Student: The target is an FHA domain-containing protein from Streptomyces.

Target sequence: MSTPEPDDWDDDFLPTGFVPTLVGQRSDTVPSRREPDRPGGPPAAPAVLRFLEVPLTLTVAPGTLVGLGRDPDWAPRTAVALAHHHTVSARHAGLAVAADGSATVTEELPGATNGTRLNRTDLVAGVSYPVTDGDRLWLGPRVSCTVQLGRGQRETP

Starting minibinder: SELELSEAEEKELEAMLEKVEKMSPEKREELFRELSKATGQDIDPRPYEEEISEEEIRRYVRKILRKQFRRHRRITRRVIRRVIRRQ

Structure prediction before any mutation:
């Protein structure tokens, strides 16, 4: 007799391309071999970048990278909004959101003309910096966004 | 590859930075505009117009001039010296 669990998350589908290989398994012994990997829990929350000086908000899915800048090929999600902000470089910085929802920011090599600042820390080009929920990222001295991490939202659109 | 500054170049840069830090805001803007033109880079001549401390302005100025000195050493030196002489 198994105890029913009222948790419905077992019915959720993972957003990956792989088909889950395990359905409801029990491990009541210490196995002499490794158990197969099981699908993880709920997907990590996306990062949300809210720009203060332009009307732009980006939702960045876990496992993806977004380019920030004025170059429409390299930074297609920001280029239109930033087109007239010439203190932002064409390829200014990238924000990477890991599968677990954590994020890092890297000023693009060889370095943005007016620099990049995370809160009050000036970034070194090419070096990845961890981002914390609520951090403010400056692309040069005039354009910034706040970065929201880890806040639960109901399934994103 | 990355351009490192020698010990002598670091001293030269620091001496120039001390002089730039004594410039009025208007003169510093002129410097950044001339440097933008000479290097072809879009340097912001008026960093952080409000809610910025003198220390933050100093850090910005030093950061920008260090970047330009590493990338365009002769041009940067020439422009800084020219602007200083015009005072």
């Amino acid at each position: 007799m198994s105890t029913p669990e009222p948790d419905d998350w077992d019915d959720d589908f993972l957003p990956t391309g792989f088909v889950p290989t395990l359905v409801g398994q029990r491990s009541d012994t210490v196995p002499s071999r490794r158990e197969p990997d099981r699908p993880g829990g709920p997907p990590a929350a996306p990062a949300v970048l809210r720009f203060l000086e332009v009307p732009l908000t980006l939702t960045v899915a876990p496992g993806t990278l977004v380019g920030l800048g004025r170059d429409p090929d390299w930074a297609p999600r920001t280029a239109v909004a930033l087109a007239h902000h010439h203190t932002v470089s064409a390829r200014h910085a990238g924000l990477a959101v890991a599968a677990d929802g954590s994020a890092t920011v890297t000023e693009e090599l060889p370095g943005a003309t007016n620099g990049t600042r995370l809160n009050r820390t000036d970034l070194v080009a090419g070096v990845s910096y961890p981002v914390t929920d609520g951090d403010r990222l400056w692309l040069g001295p005039r354009v910034s966004c706040t970065v929201q991490l880890g806040r639960g939202q109901r399934e994103t659109p | 590859s990355e351009l490192e500054l020698s010990e002598a170049e670091e001293k030269e840069l620091e001496a120039m930075l001390e002089k730039v830090e004594k410039m009025s805001p208007e003169k510093r803007e002129e410097l950044f505009r001339e440097l933008s033109k000479a290097t072809g880079q879009d340097i912001d001549p008026r960093p952080y117009e409000e809610e910025i401390s003198e220390e933050e302005i100093r850090r910005y100025v030093r950061k920008i001039l260090r970047k330009q000195f590493r990338r365009h050493r002769r041009i940067t030196r020439r422009v800084i010296r020219r602007v200083i002489r015009r005072q």

Tutor: None of these binders has been made or assayed, so every structure and every effect on binding is a prediction.

Student: What does I43R do to the starting binder?

Tutor: It is expected to hurt badly. In the binder's loop, I43 only grazes the target's T113 and N114, yet with a long, charged arginine there, the binder has no reliable placement. Those light contacts don't explain so large an effect.

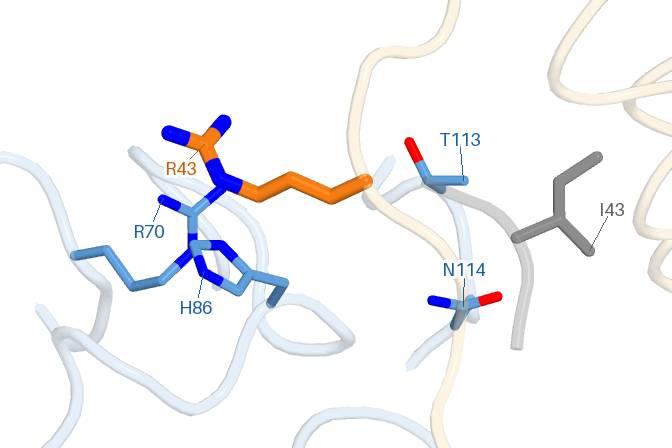
I43R overlaid on the earlier pose near target R70, H86, T113 and N114, with the old side chain gray, the new one orange and target residues blue. Each close-up shows one of several predicted models, with close polar atoms joined by dashes; only those that persist from model to model count as bonds in the text.

Student: And D44S, next door?

Tutor: That is also expected to hurt greatly. D44 rests against the target's T87, P141 and R142, with a backbone hydrogen bond to N114 and a salt bridge to R142. Serine leaves the pose uncertain, plausibly because it is shorter and has no charge to pair with the arginine.

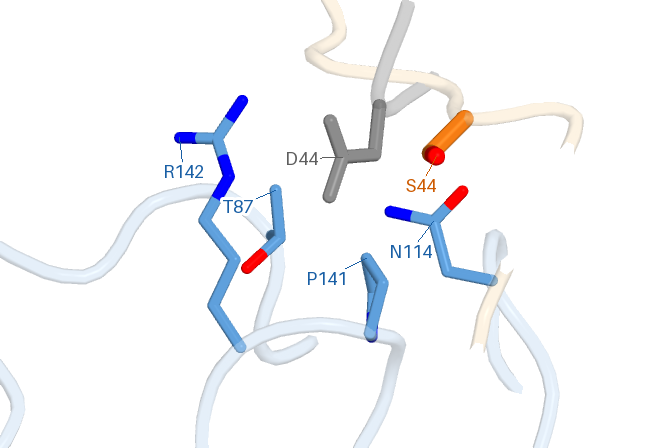
D44S with target T87, N114, P141 and R142.

Student: How does I43N fare?

Tutor: Expect it to hurt severely. Asparagine is close to isoleucine in size but polar, and the light touch on target T113 and N114 gives way to an unsettled complex. Excess bulk alone therefore seems not to be the problem here.

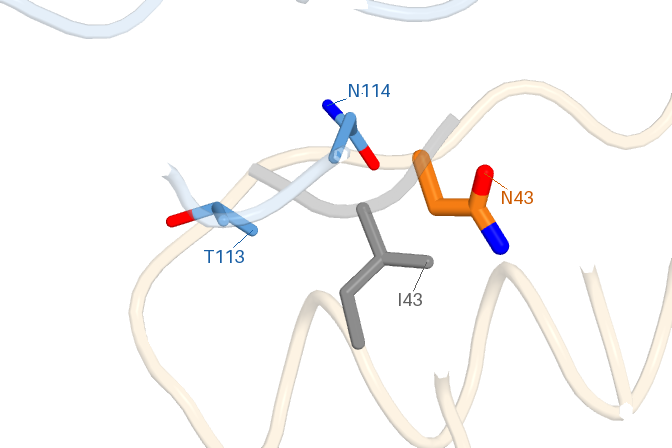
I43N overlaid on the earlier pose, beside target T113 and N114.

Student: What about D42S?

Tutor: This loop substitution is expected to hurt. Serine keeps the backbone hydrogen bond to the target's N114 but loses aspartate's packing against H86, which suggests that the side chain contributes as well as the backbone.

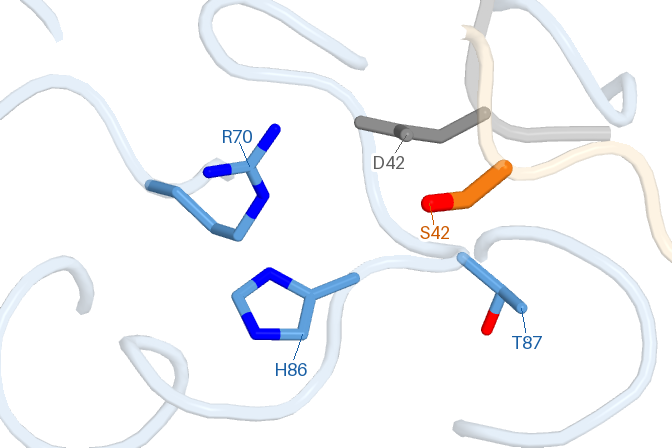
D42S with target R70, H86 and T87.

Student: What happens with Y60F, in the binder's third helix?

Tutor: It is predicted to hurt. Y60 lies against the target's P141 and hydrogen-bonds to N114. Phenylalanine retains the ring without the hydroxyl, and the design cannot be placed with confidence, so that hydrogen bond may help seat the starting binder.

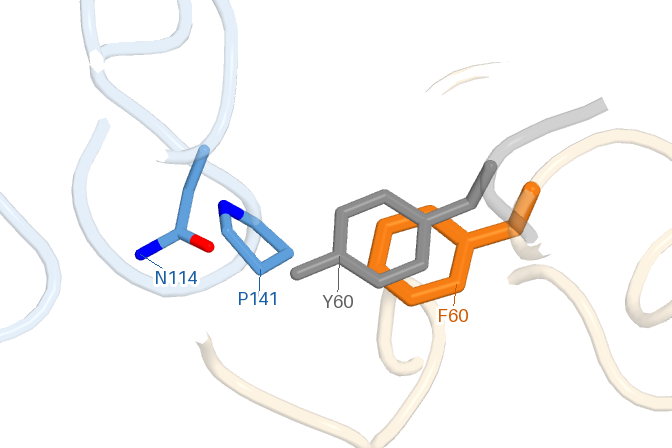
Y60F with target N114 and P141.

Student: And Q41D, back in the loop?

Tutor: This one is expected to help, and the design becomes the current lead. Q41 packs against the target's T113 and hydrogen-bonds to it, whereas the shorter aspartate hardly reaches it. The binder's R71 now bonds to that threonine instead, and this change of partner may be the benefit.

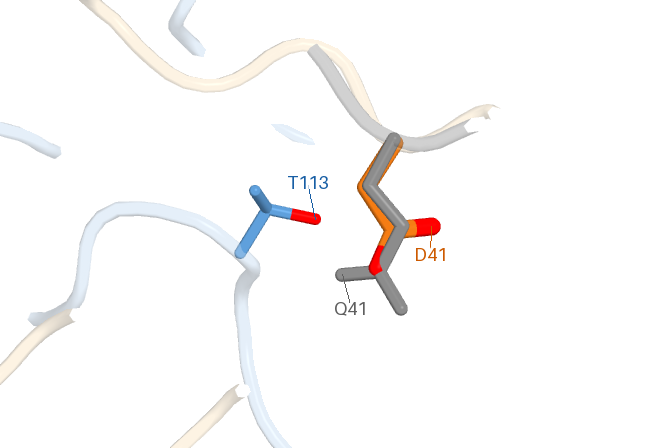
Q41D beside target T113.

Student: With Q41D carried forward, what does I43Y do?

Tutor: It is expected to hurt a great deal. Where isoleucine brushes the target's T113 and N114, tyrosine yields no dependable binding arrangement. A large aromatic ring may not fit the space that isoleucine occupies.

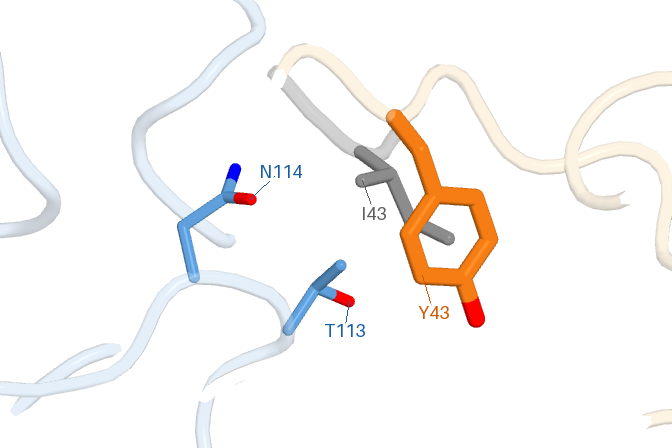
I43Y overlaid on the earlier pose, near target T113 and N114.

Student: How about R71L, in the third helix?

Tutor: Leucine is expected to hurt sharply. Its side chain cannot make arginine's hydrogen bond to the target's T113, and it finds no lasting contact of its own. The salt bridge from binder E56 to target R120 also disappears. This position seems to need a long hydrogen-bond donor.

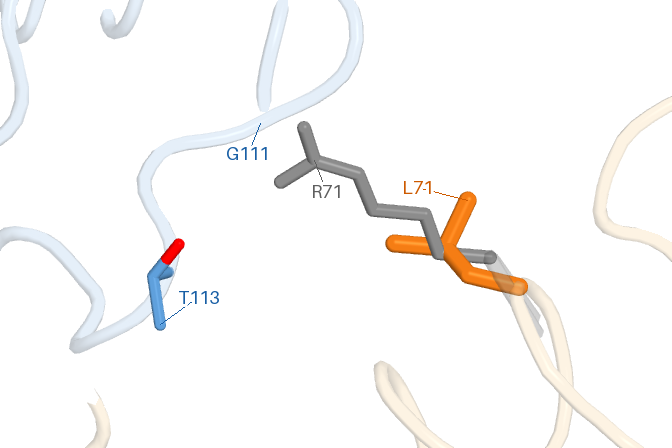
R71L with target G111 and T113.

Student: What comes of I43V?

Tutor: Even this is expected to hurt heavily. Valine skims the target's T113 and N114 as isoleucine does, though binder K63 loses its packing against target G115. The contacts explain little. With arginine, asparagine and tyrosine also faring poorly, I infer that isoleucine's particular size and shape support the binder's loop.

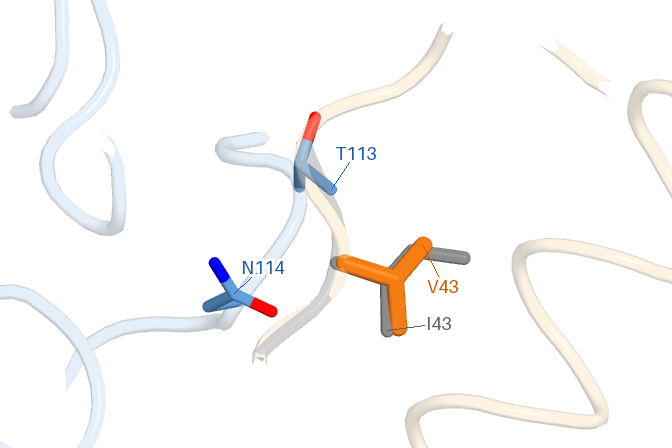
I43V beside target T113 and N114.

Student: And K63S, in the third helix?

Tutor: That is expected to hurt. K63 lies against the target's G115 and D122 and forms a salt bridge with the latter. Serine is probably too short to reach, as it holds no steady contact. Binder R71 gains a hydrogen bond to the backbone of target G111, without making up the difference.

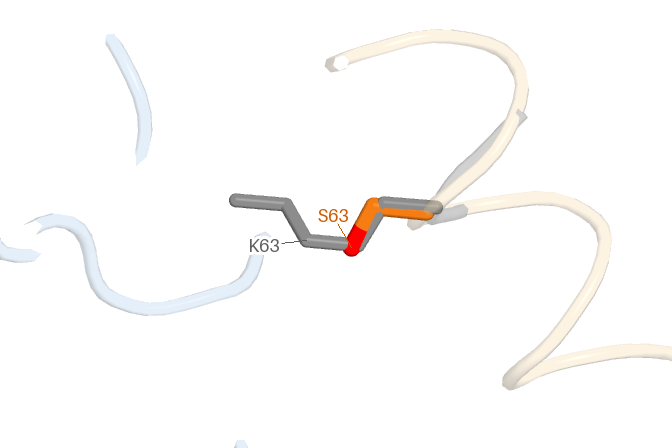
K63S with the old binder overlaid on the new pose and no target residue near enough to draw.

Student: What does D44S do now that Q41D is present?

Tutor: Again it is expected to hurt badly. In the current lead, D44 still has its salt bridge to target R142 and its contacts with T87, N114 and P141, while serine leaves the placement unresolved. The binder's added aspartate apparently cannot stand in for this one.

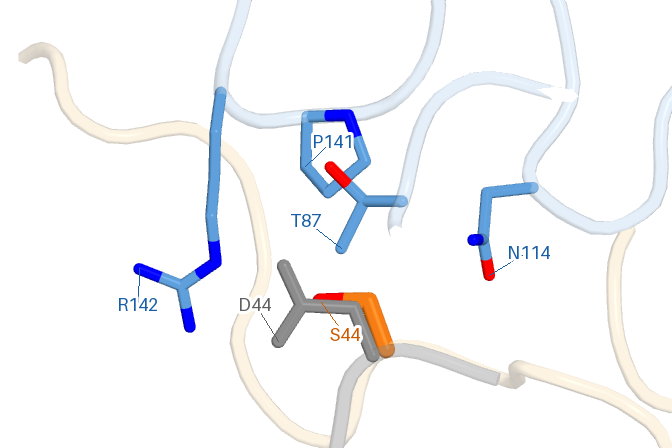
D44S in the Q41D design, with target T87, N114, P141 and R142.

Student: How does R59T compare with the current lead?

Tutor: The prediction is that it hurts greatly. From the third helix, R59 forms a salt bridge with the target's D122 and a hydrogen bond to the backbone of R120, despite their like charges. Threonine only grazes D122, and binder K63 comes away from target G115. Both reach and positive charge probably matter.

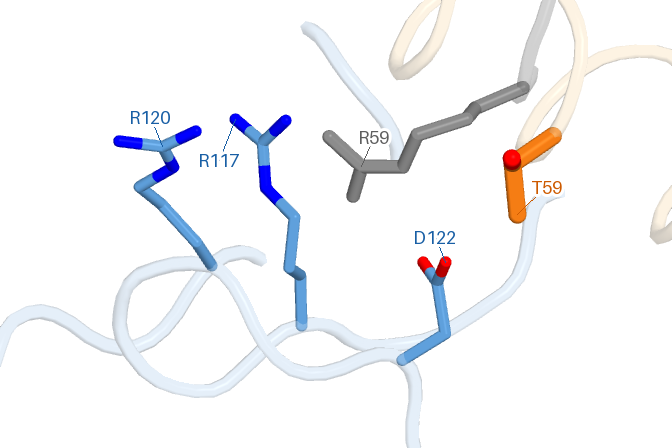
R59T with target R117, R120 and D122.

Student: What about E49P, in the loop?

Tutor: It is expected to help greatly, making Q41D plus E49P the current lead. Glutamate's salt bridge to target R142 is traded for proline packing against W138. Binder R46 now packs against target R142, binder P47 makes a backbone hydrogen bond to it, and binder E51 pairs with target R117. In exchange, binder D44 stops packing against R142, and binder Y60 loses its hydrogen bond to target N114. Proline suits an aromatic face and restricts the backbone, so it may hold the loop in a favorable shape.

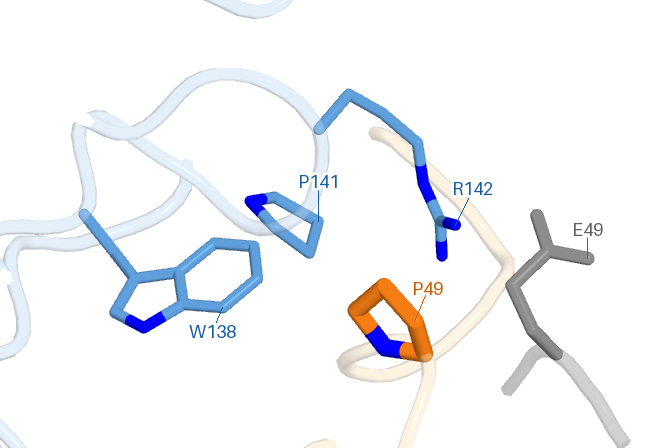
E49P with the old binder overlaid on the new pose, near target W138, P141 and R142.

Student: From that design, what does R46A do?

Tutor: Alanine is expected to hurt a lot. R46, in the loop, packs against the target's R142 and makes a backbone hydrogen bond to it, while alanine scarcely meets P141 and R142. Binder D44 regains its packing, but the new bonds from binder P47 and E51 vanish, suggesting that the loop's contacts depend on one another.

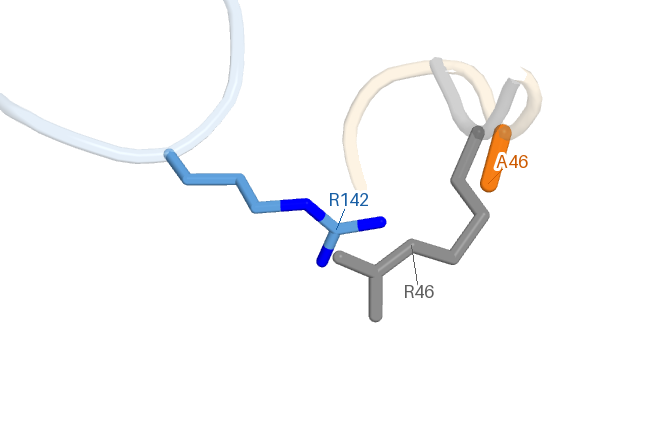
R46A beside target R142.

Student: And P49I?

Tutor: Expect that to hurt severely. Isoleucine still packs against the target's W138, and binder D44 again rests on R142. However, binder P47, Y48 and E51 lose contacts with target R142, G140 and R117, respectively. Proline's value thus seems to lie in shaping the backbone, beyond offering a nonpolar surface.

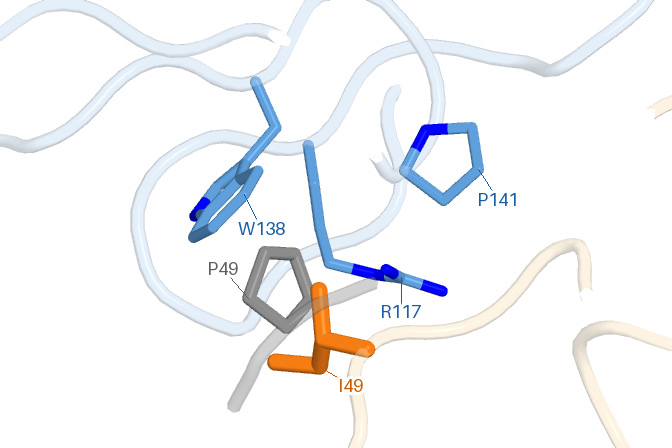
P49I with the old binder overlaid on the new pose, near target R117, W138 and P141.

Student: What does reversing a charge with R46E do?

Tutor: It is expected to hurt badly. Glutamate keeps the backbone hydrogen bond to target R142 and replaces a like-charge pairing with a salt bridge. It no longer packs against R142, though binder D44 does. Since alanine also loses that packing, arginine's fit may count for more than its charge.

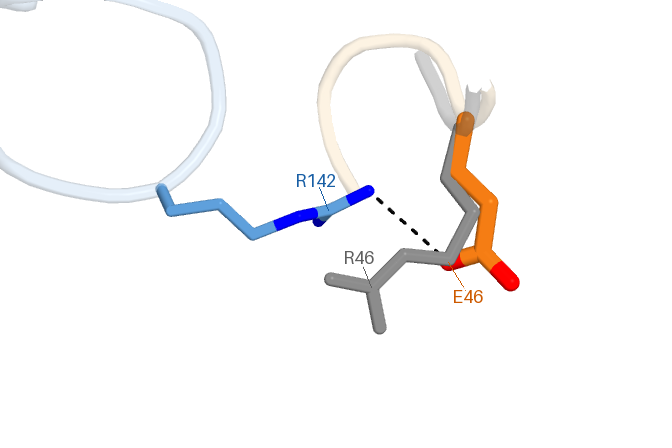
R46E beside target R142.

Student: How about E51G, further along the loop?

Tutor: Glycine is predicted to hurt heavily. E51 forms salt bridges with the target's R117 and R120, whereas glycine holds nothing steadily and the binder shifts. Binder P49 and Y60 pick up contacts with target R117, but binder Y48 loses its own, and binder R46 and P47 lose contacts with target R142. Lost charge and added flexibility could both contribute.

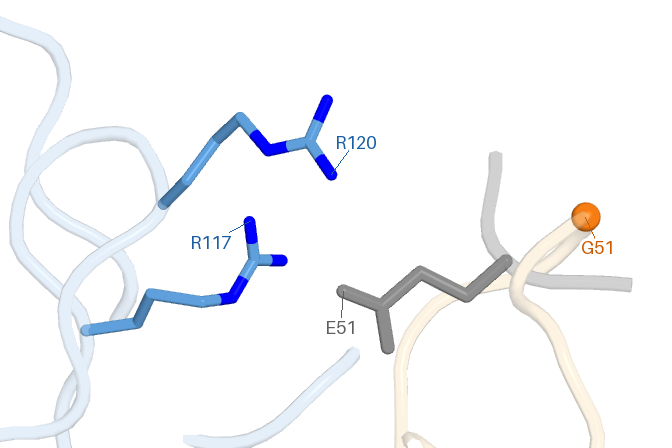
E51G with target R117 and R120.

Student: And K63Y?

Tutor: It is expected to make little difference, so the current lead stays. Tyrosine gives up lysine's salt bridge to target D122, but packs against G115 and D122 and hydrogen-bonds to the backbone of T116 and L123. Binder L3 gains contact with target P110, while binder K67 and R71 lose hydrogen bonds to target A112 and T113, respectively. The gains and losses appear to cancel.

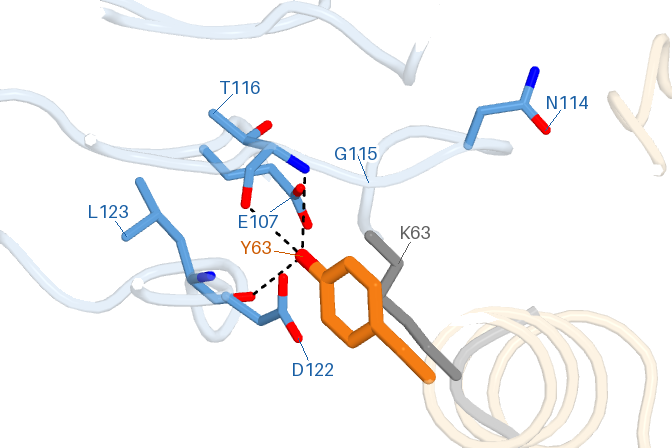
K63Y with target E107, N114, G115, T116, D122 and L123.

Student: Which design is best overall?

Tutor: The one carrying Q41D and E49P. Its interface is modelled with confidence, and it is predicted to bind far better than the start.

Final sequence: SELELSEAEEKELEAMLEKVEKMSPEKREELFRELSKATGDDIDPRPYPEEISEEEIRRYVRKILRKQFRRHRRITRRVIRRVIRRQ

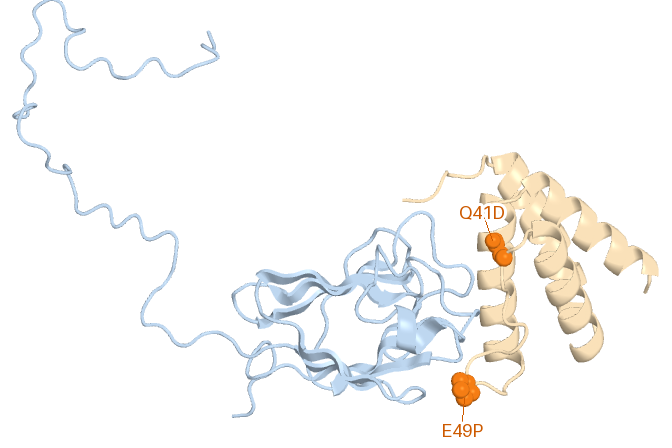
The whole final complex, with the target pale blue, the binder pale orange and the Q41D and E49P side chains as orange spheres.

Student: So what does this target want from a binder?

Tutor: The predictions favor a precisely shaped loop lying against the target's N114, W138, P141 and R142. In the binder, that means aspartates at 41, 42 and 44, isoleucine at 43, arginine at 46, proline at 49, and glutamate at 51 facing target R117 and R120. The binder's aromatic Y48 also packs there, though no substitution probes it.

On the third helix, they favor long side chains with polar ends: arginine at 59 for target D122, arginine at 71 for target T113, lysine or tyrosine at 63 and, judging from the starting design, tyrosine at 60.

They argue against trimming those side chains, loosening the loop, or replacing I43 just because it hardly meets the target. Nor do they reward every salt bridge: at binder positions 46 and 49, they favor packing and, it seems, loop shape over another charge pair with the target's R142.